The target was a Mut7-C RNAse domain-containing protein from Archaea.

Target sequence: MSGGEKVLLVDAMLGKLTRFLRILGYNTLYVRDESDNEILDKLAKTPDAILITGDKDLFITACKRGFNACYIDSNMEIAMQLRKLREMGIIEIKFNAERTRCPICNEKLVLKAIEGSKILWVCRKCNKEYWIGKHWKNINKTLQVAKNE

Starting binder: MLEEFIRDVIREMLRAAETGERREVRFEDFVLRVYYEDGYLGVILRFKGNRLFMIYFREYLTEEQAEEIAEDIREIVEALRRRARR

Every structure here, and every conclusion about binding, was computed rather than measured.

The first mutant was R83I, and on this prediction it made binding weaker. R83, on the binder's second helix, had rested against the target's R65 and hydrogen-bonded to its backbone. Isoleucine kept the packing, but a hydrocarbon side chain cannot donate a hydrogen bond, which probably explains the loss. The starting design remained the incumbent.

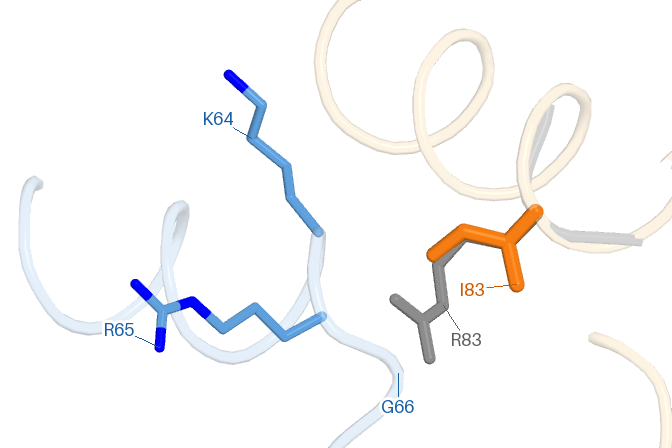
R83I beside target K64, R65 and G66, with the old side chain in gray, the new one in orange and target residues in blue. The close-ups each come from a single predicted structure, whose polar contacts are dashed; the text goes by what most predictions agree on, which may be fewer bonds.

When L52A was made, predicted binding went up. On the binder's fourth strand, leucine had touched the target's C63, whereas alanine met F59. Nearby, binder N50 gave up a hydrogen bond to target N68 and settled against G66, while binder R51 gained backbone pairing with target A69. My reading is that the strand sat better along the target's own strand once this leucine was gone. This mutant became the incumbent.

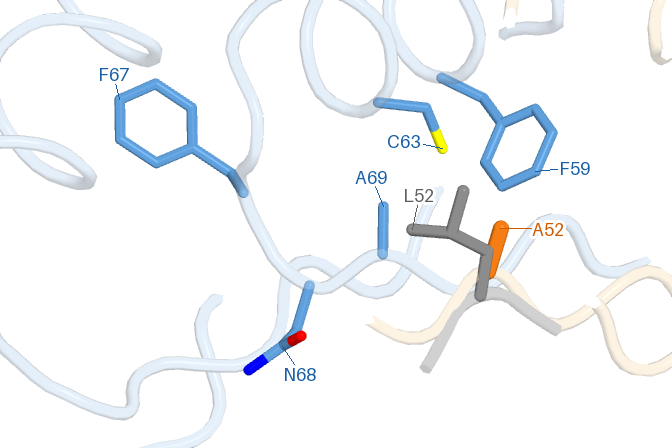
L52A with target F59, C63, F67, N68 and A69.

With R51K in place, the modelled binder engaged the target about as well as the incumbent did. This fourth-strand position bonded to target N68 and A69 through its backbone, and lysine did the same, so the side chain swap apparently mattered little. Arginine stayed.

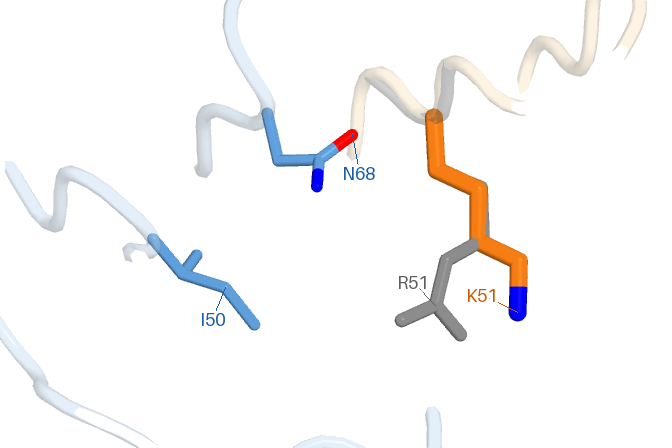
R51K with target I50 and N68.

Honestly, the F57D mutant looked like a wash in the prediction. Phenylalanine, further along that strand, only grazed the target's D73, and so did aspartate. Binder E37 picked up a backbone hydrogen bond to target K84 without evident benefit, and the mutation was not kept.

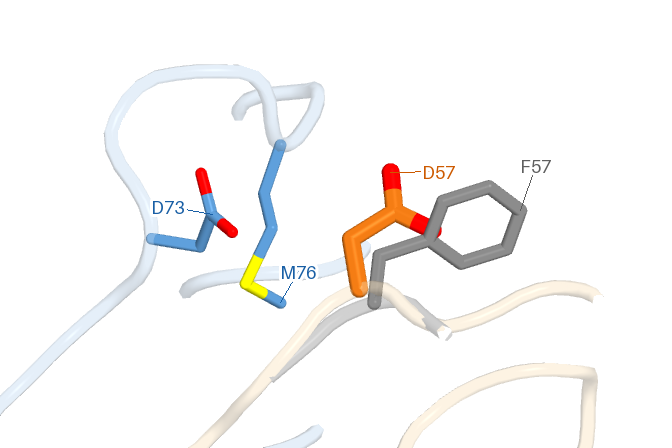
F57D with target D73 and M76.

After Y40V+N50V+F57D, the complex was predicted to form more readily. On the binder's third strand, V40 covered the same target residues as tyrosine had: M76, M80 and K84. V50 still lay against target G66, though without asparagine's hydrogen bond. D57 now packed against target D73 and bonded to it through the backbone. Binder I55 also reached target C70, while binder D72 lost its packing on K56.

Valine suits strands, so the sheet may have fitted better, but I cannot credit any one mutation, and F57D alone had been neutral. All three entered the incumbent.

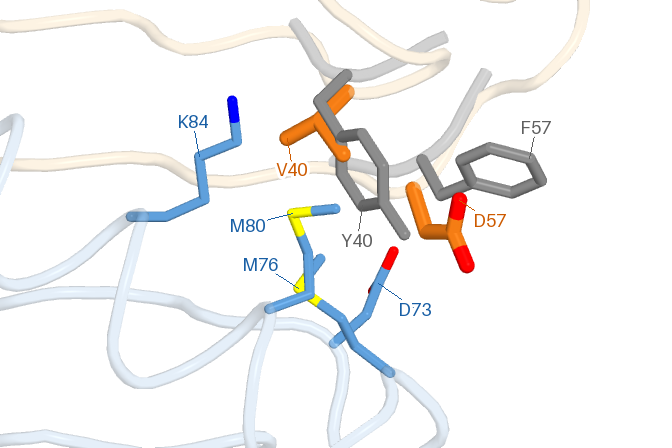
Y40V and F57D with target D73, M76, M80 and K84.

On the next prediction, E3D+M13A+R51K made binding essentially no different. Positions 3 and 13, in the binder's first helix, had no lasting contact with the target before or after, and K51 preserved the backbone bonds. Binder F53 added a contact with target I50, but the incumbent stood.

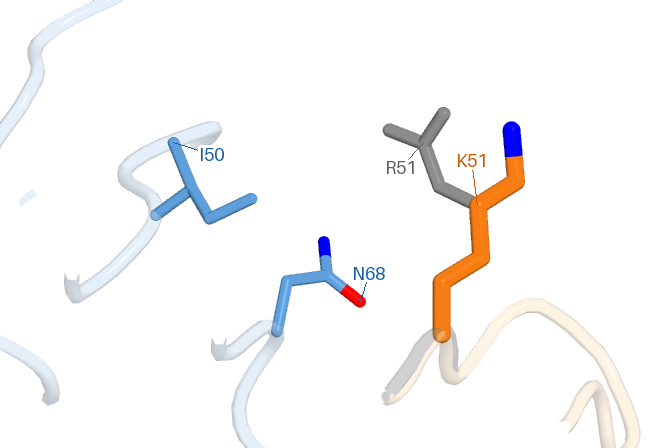
R51K with target I50 and N68.

When V50S+I55V+I76A was introduced, predicted binding went down sharply. Serine traded packing on target G66 for a hydrogen bond to its backbone. On the fourth strand, V55 kept the pairing with target Y71 and D73 and most of isoleucine's packing, but no longer reached C70. On the second helix, I76 had covered target F59 and C63, whereas alanine merely brushed I60. Binder E75 also lost its salt bridge to target K64.

Trimming two hydrophobic side chains plausibly loosened both strand and helix, despite a few new contacts elsewhere, though the mutations' shares are unknown. None was kept.

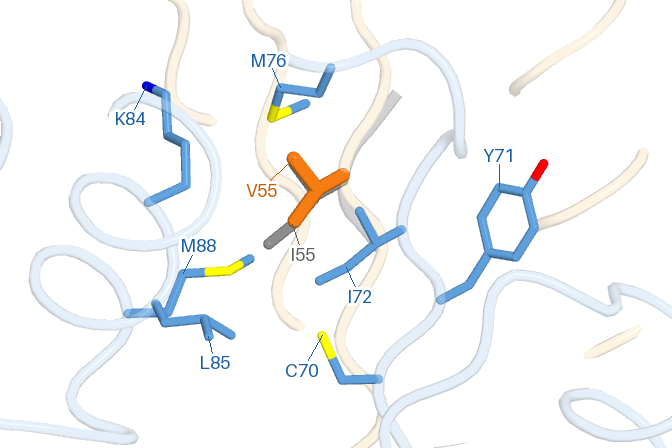
I55V with target C70, Y71, I72, M76, K84, L85 and M88.

With R51K alone on the current incumbent, predicted engagement was about as good as before. The backbone bonds to target N68 and A69 again survived, as you would expect if either long, positive side chain can serve. R51 was retained.

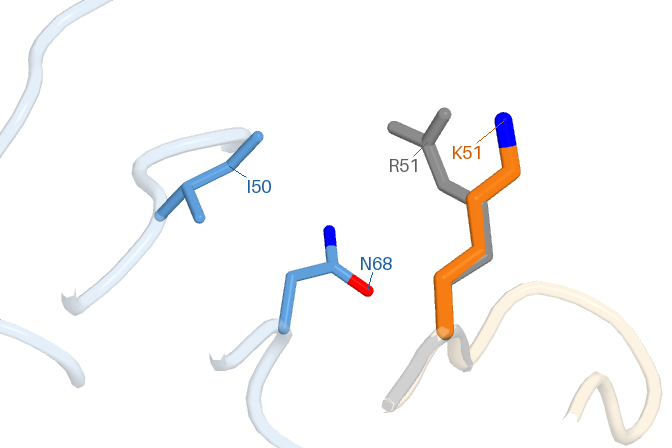
R51K with target I50 and N68.

The Y35E+G42Y+D72L mutant looked like a big step backward in the model. Y35, on the binder's second strand, had lain against target M88, and glutamate made no sustained contact. On the third strand, G42 had hardly reached M88, while tyrosine packed against M88 and K84 and hydrogen-bonded to K84 and E87. On the second helix, L72 still touched target I60 but could not replace aspartate's salt bridge to K56.

Binder I55 also lost target M88, and binder I76 lost F59. The new tyrosine contacts apparently could not offset these losses, and may have contributed to them. The incumbent held.

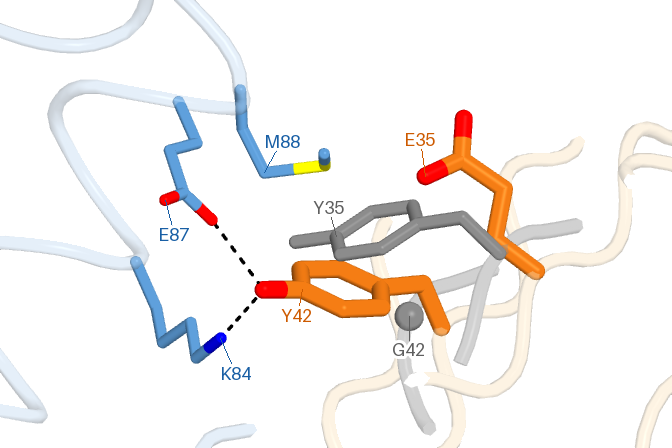
G42Y and Y35E with target K84, E87 and M88.

After V43I, the complex was expected to form about as readily. Both residues at this third-strand position only skimmed target M88, so the extra carbon presumably had little to offer. Valine stayed.

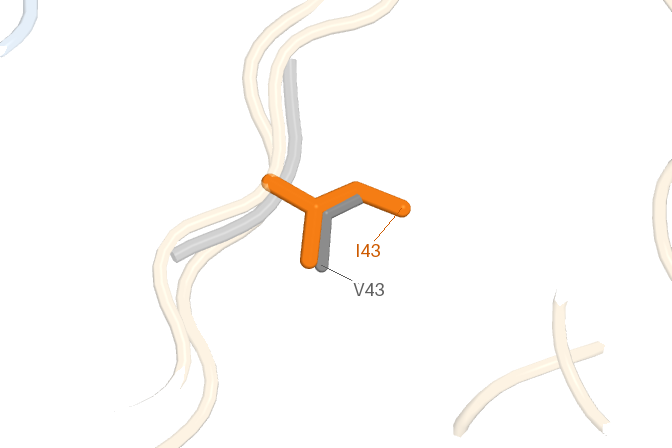
V43I, with no target residue close enough to be drawn.

On this prediction, D38K+I44K+R58K left binding much the same. In a binder loop, D38 had scarcely touched target M80 and R83, whereas lysine formed a salt bridge with E149 but sat near the like-charged R83. On the third strand, K44 exchanged isoleucine's packing on target M88 for a hydrogen bond to its backbone. In another loop, K58 lost arginine's salt bridge to target D73. Gains and losses may have cancelled, and nothing was carried forward.

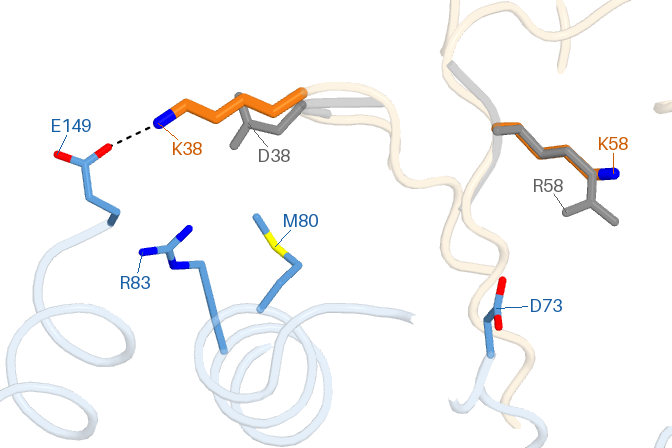
D38K and R58K with target D73, M80, R83 and E149.

When L32V+V50R+A52V was made, predicted binding went down. Position 32, on the binder's second strand, had no stable target contact either way. R50 kept the packing on target G66 and added a hydrogen bond to its backbone, and V52 touched C63 as well as F59. These added contacts do not explain the decline, and the incumbent stayed.

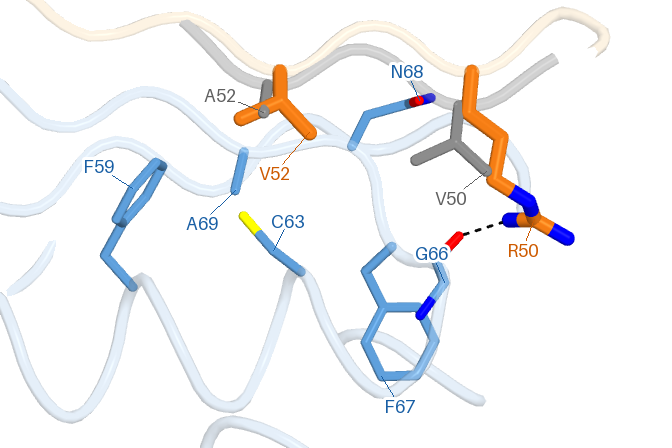
A52V and V50R with target F59, C63, G66, F67, N68 and A69.

With F53N+Y56D+A79M in place, predicted engagement was far worse than the incumbent's. The mutant could not be placed reliably on the target, so I can describe only the old contacts. On the fourth strand, F53 had paired with target A69 and Y71 while packing against C70, M88 and I90, and Y56 had rested on Y71. On the second helix, A79 had touched target K64. Replacing two aromatic rings with small polar groups probably undermined the central strand, although methionine's part cannot be separated. These mutations were dropped.

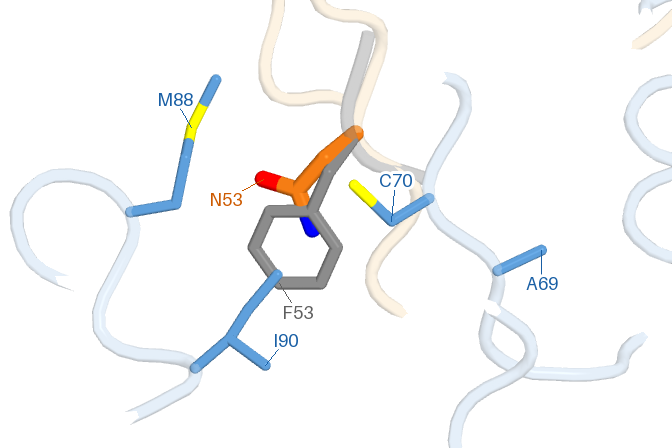
F53N, laid onto the incumbent's pose, with target A69, C70, M88 and I90.

G42V looked like a wash in the model. Valine packed against target M88, which glycine had only grazed, but binder I55 lost its own contact with that methionine. Perhaps one contact simply replaced another. Glycine remained.

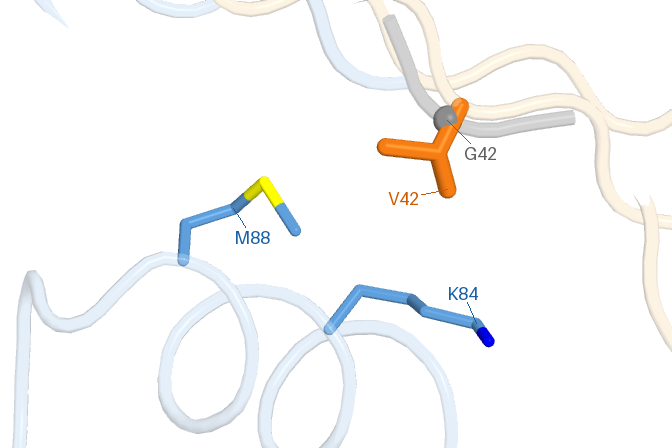
G42V with target K84 and M88.

After E37Q+G42E+A79R, the complex was predicted to form far less readily. On the binder's second strand, Q37 removed a negative charge near target E87 and E149 but made no lasting contact. E42 packed against target K84 and M88 and formed a salt bridge with K84, while bringing a like charge close to E87. R79 touched target K64, as alanine had.

Elsewhere, binder Y35 lost target M88, I55 lost C70, and I76 lost F59. Disturbed hydrophobic packing may have outweighed the salt bridge, though no single mutation can be blamed. The incumbent was unchanged.

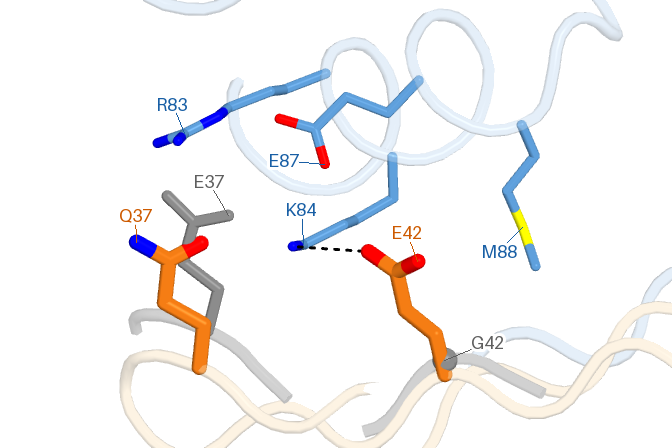
G42E and E37Q with target R83, K84, E87 and M88.

On this prediction, G49T made no real difference to binding. Glycine and threonine both made only glancing contact with target N68 from a binder loop, so there was probably little to gain. The mutation was left out.

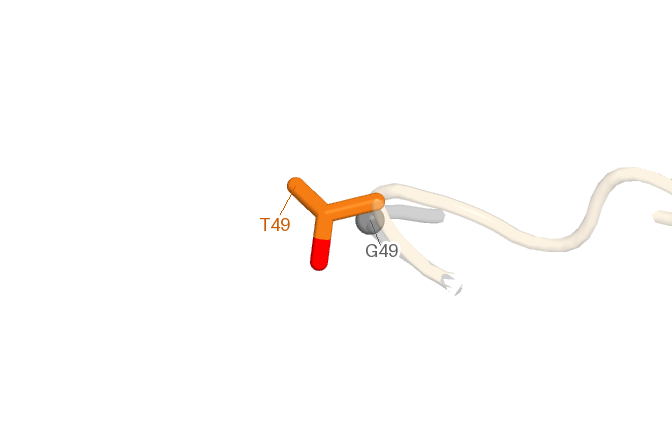
G49T, with no target residue near enough to be shown.

When A52F was made, predicted binding stayed put. Phenylalanine touched target C63 where alanine had touched F59. Binder V50 shifted from target G66 to F67 and N68, binder F53 gained I50, and binder I76 lost F59. The interface seemed able to rearrange around a large ring, so the earlier benefit of L52A was not simply a matter of size. Alanine stayed.

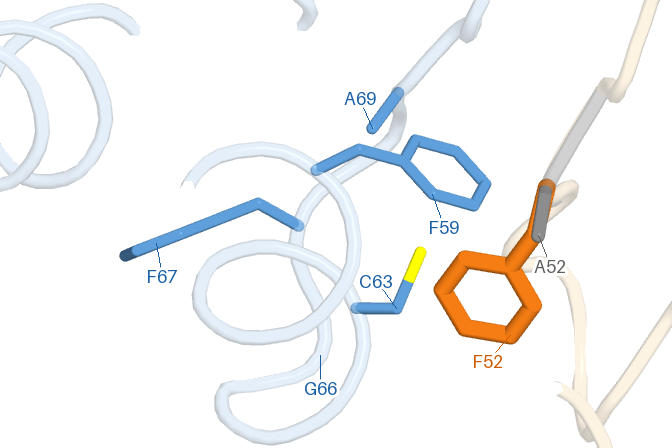
A52F with target F59, C63, G66, F67 and A69.

The best design overall therefore carried Y40V+N50V+L52A+F57D. Its interface was modelled with confidence, and it was predicted to bind far better than the starting binder.

Final binder: MLEEFIRDVIREMLRAAETGERREVRFEDFVLRVYYEDGVLGVILRFKGVRAFMIYDREYLTEEQAEEIAEDIREIVEALRRRARR

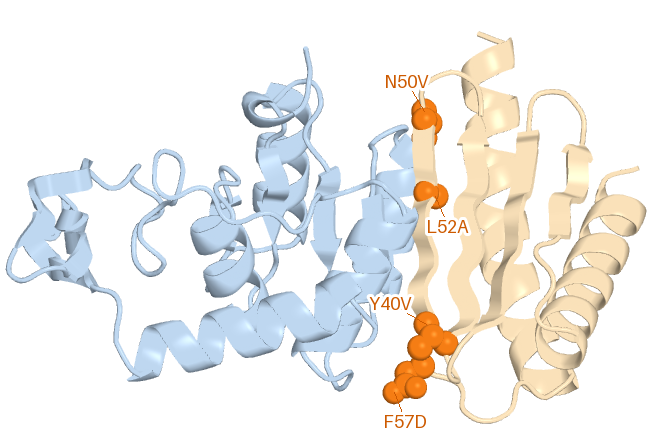
The whole final complex, with the target in pale blue, the binder in pale orange and side chains that differ from the start as orange spheres.

So what does this target want? The predictions favored a binder strand whose backbone, at positions 51, 53, 55 and 57, bonded along the target from N68 to D73. Around it they favored hydrophobic side chains: binder F53 and I55 against the patch around target C70 and M88, Y35 on M88, Y56 on Y71, and M54 and I76 on F59. Alanine at binder position 52 beat leucine, with phenylalanine doing about as well. Valines at 40 and 50 and aspartate at 57 helped as a set, while position 51 accepted arginine or lysine.

On the binder's second helix, the predictions favored keeping R83's hydrogen bond to the backbone of target R65, and the best design retained acidic D72 and E75 opposite target K56 and K64. They argued against shrinking I55 and I76, making positions 35, 53 or 56 small or charged, and putting tyrosine or glutamate at 42, although those warnings all came from combined mutations. Above all, they gave no reason to chase new polar contacts at the expense of the hydrophobic packing around the paired strands.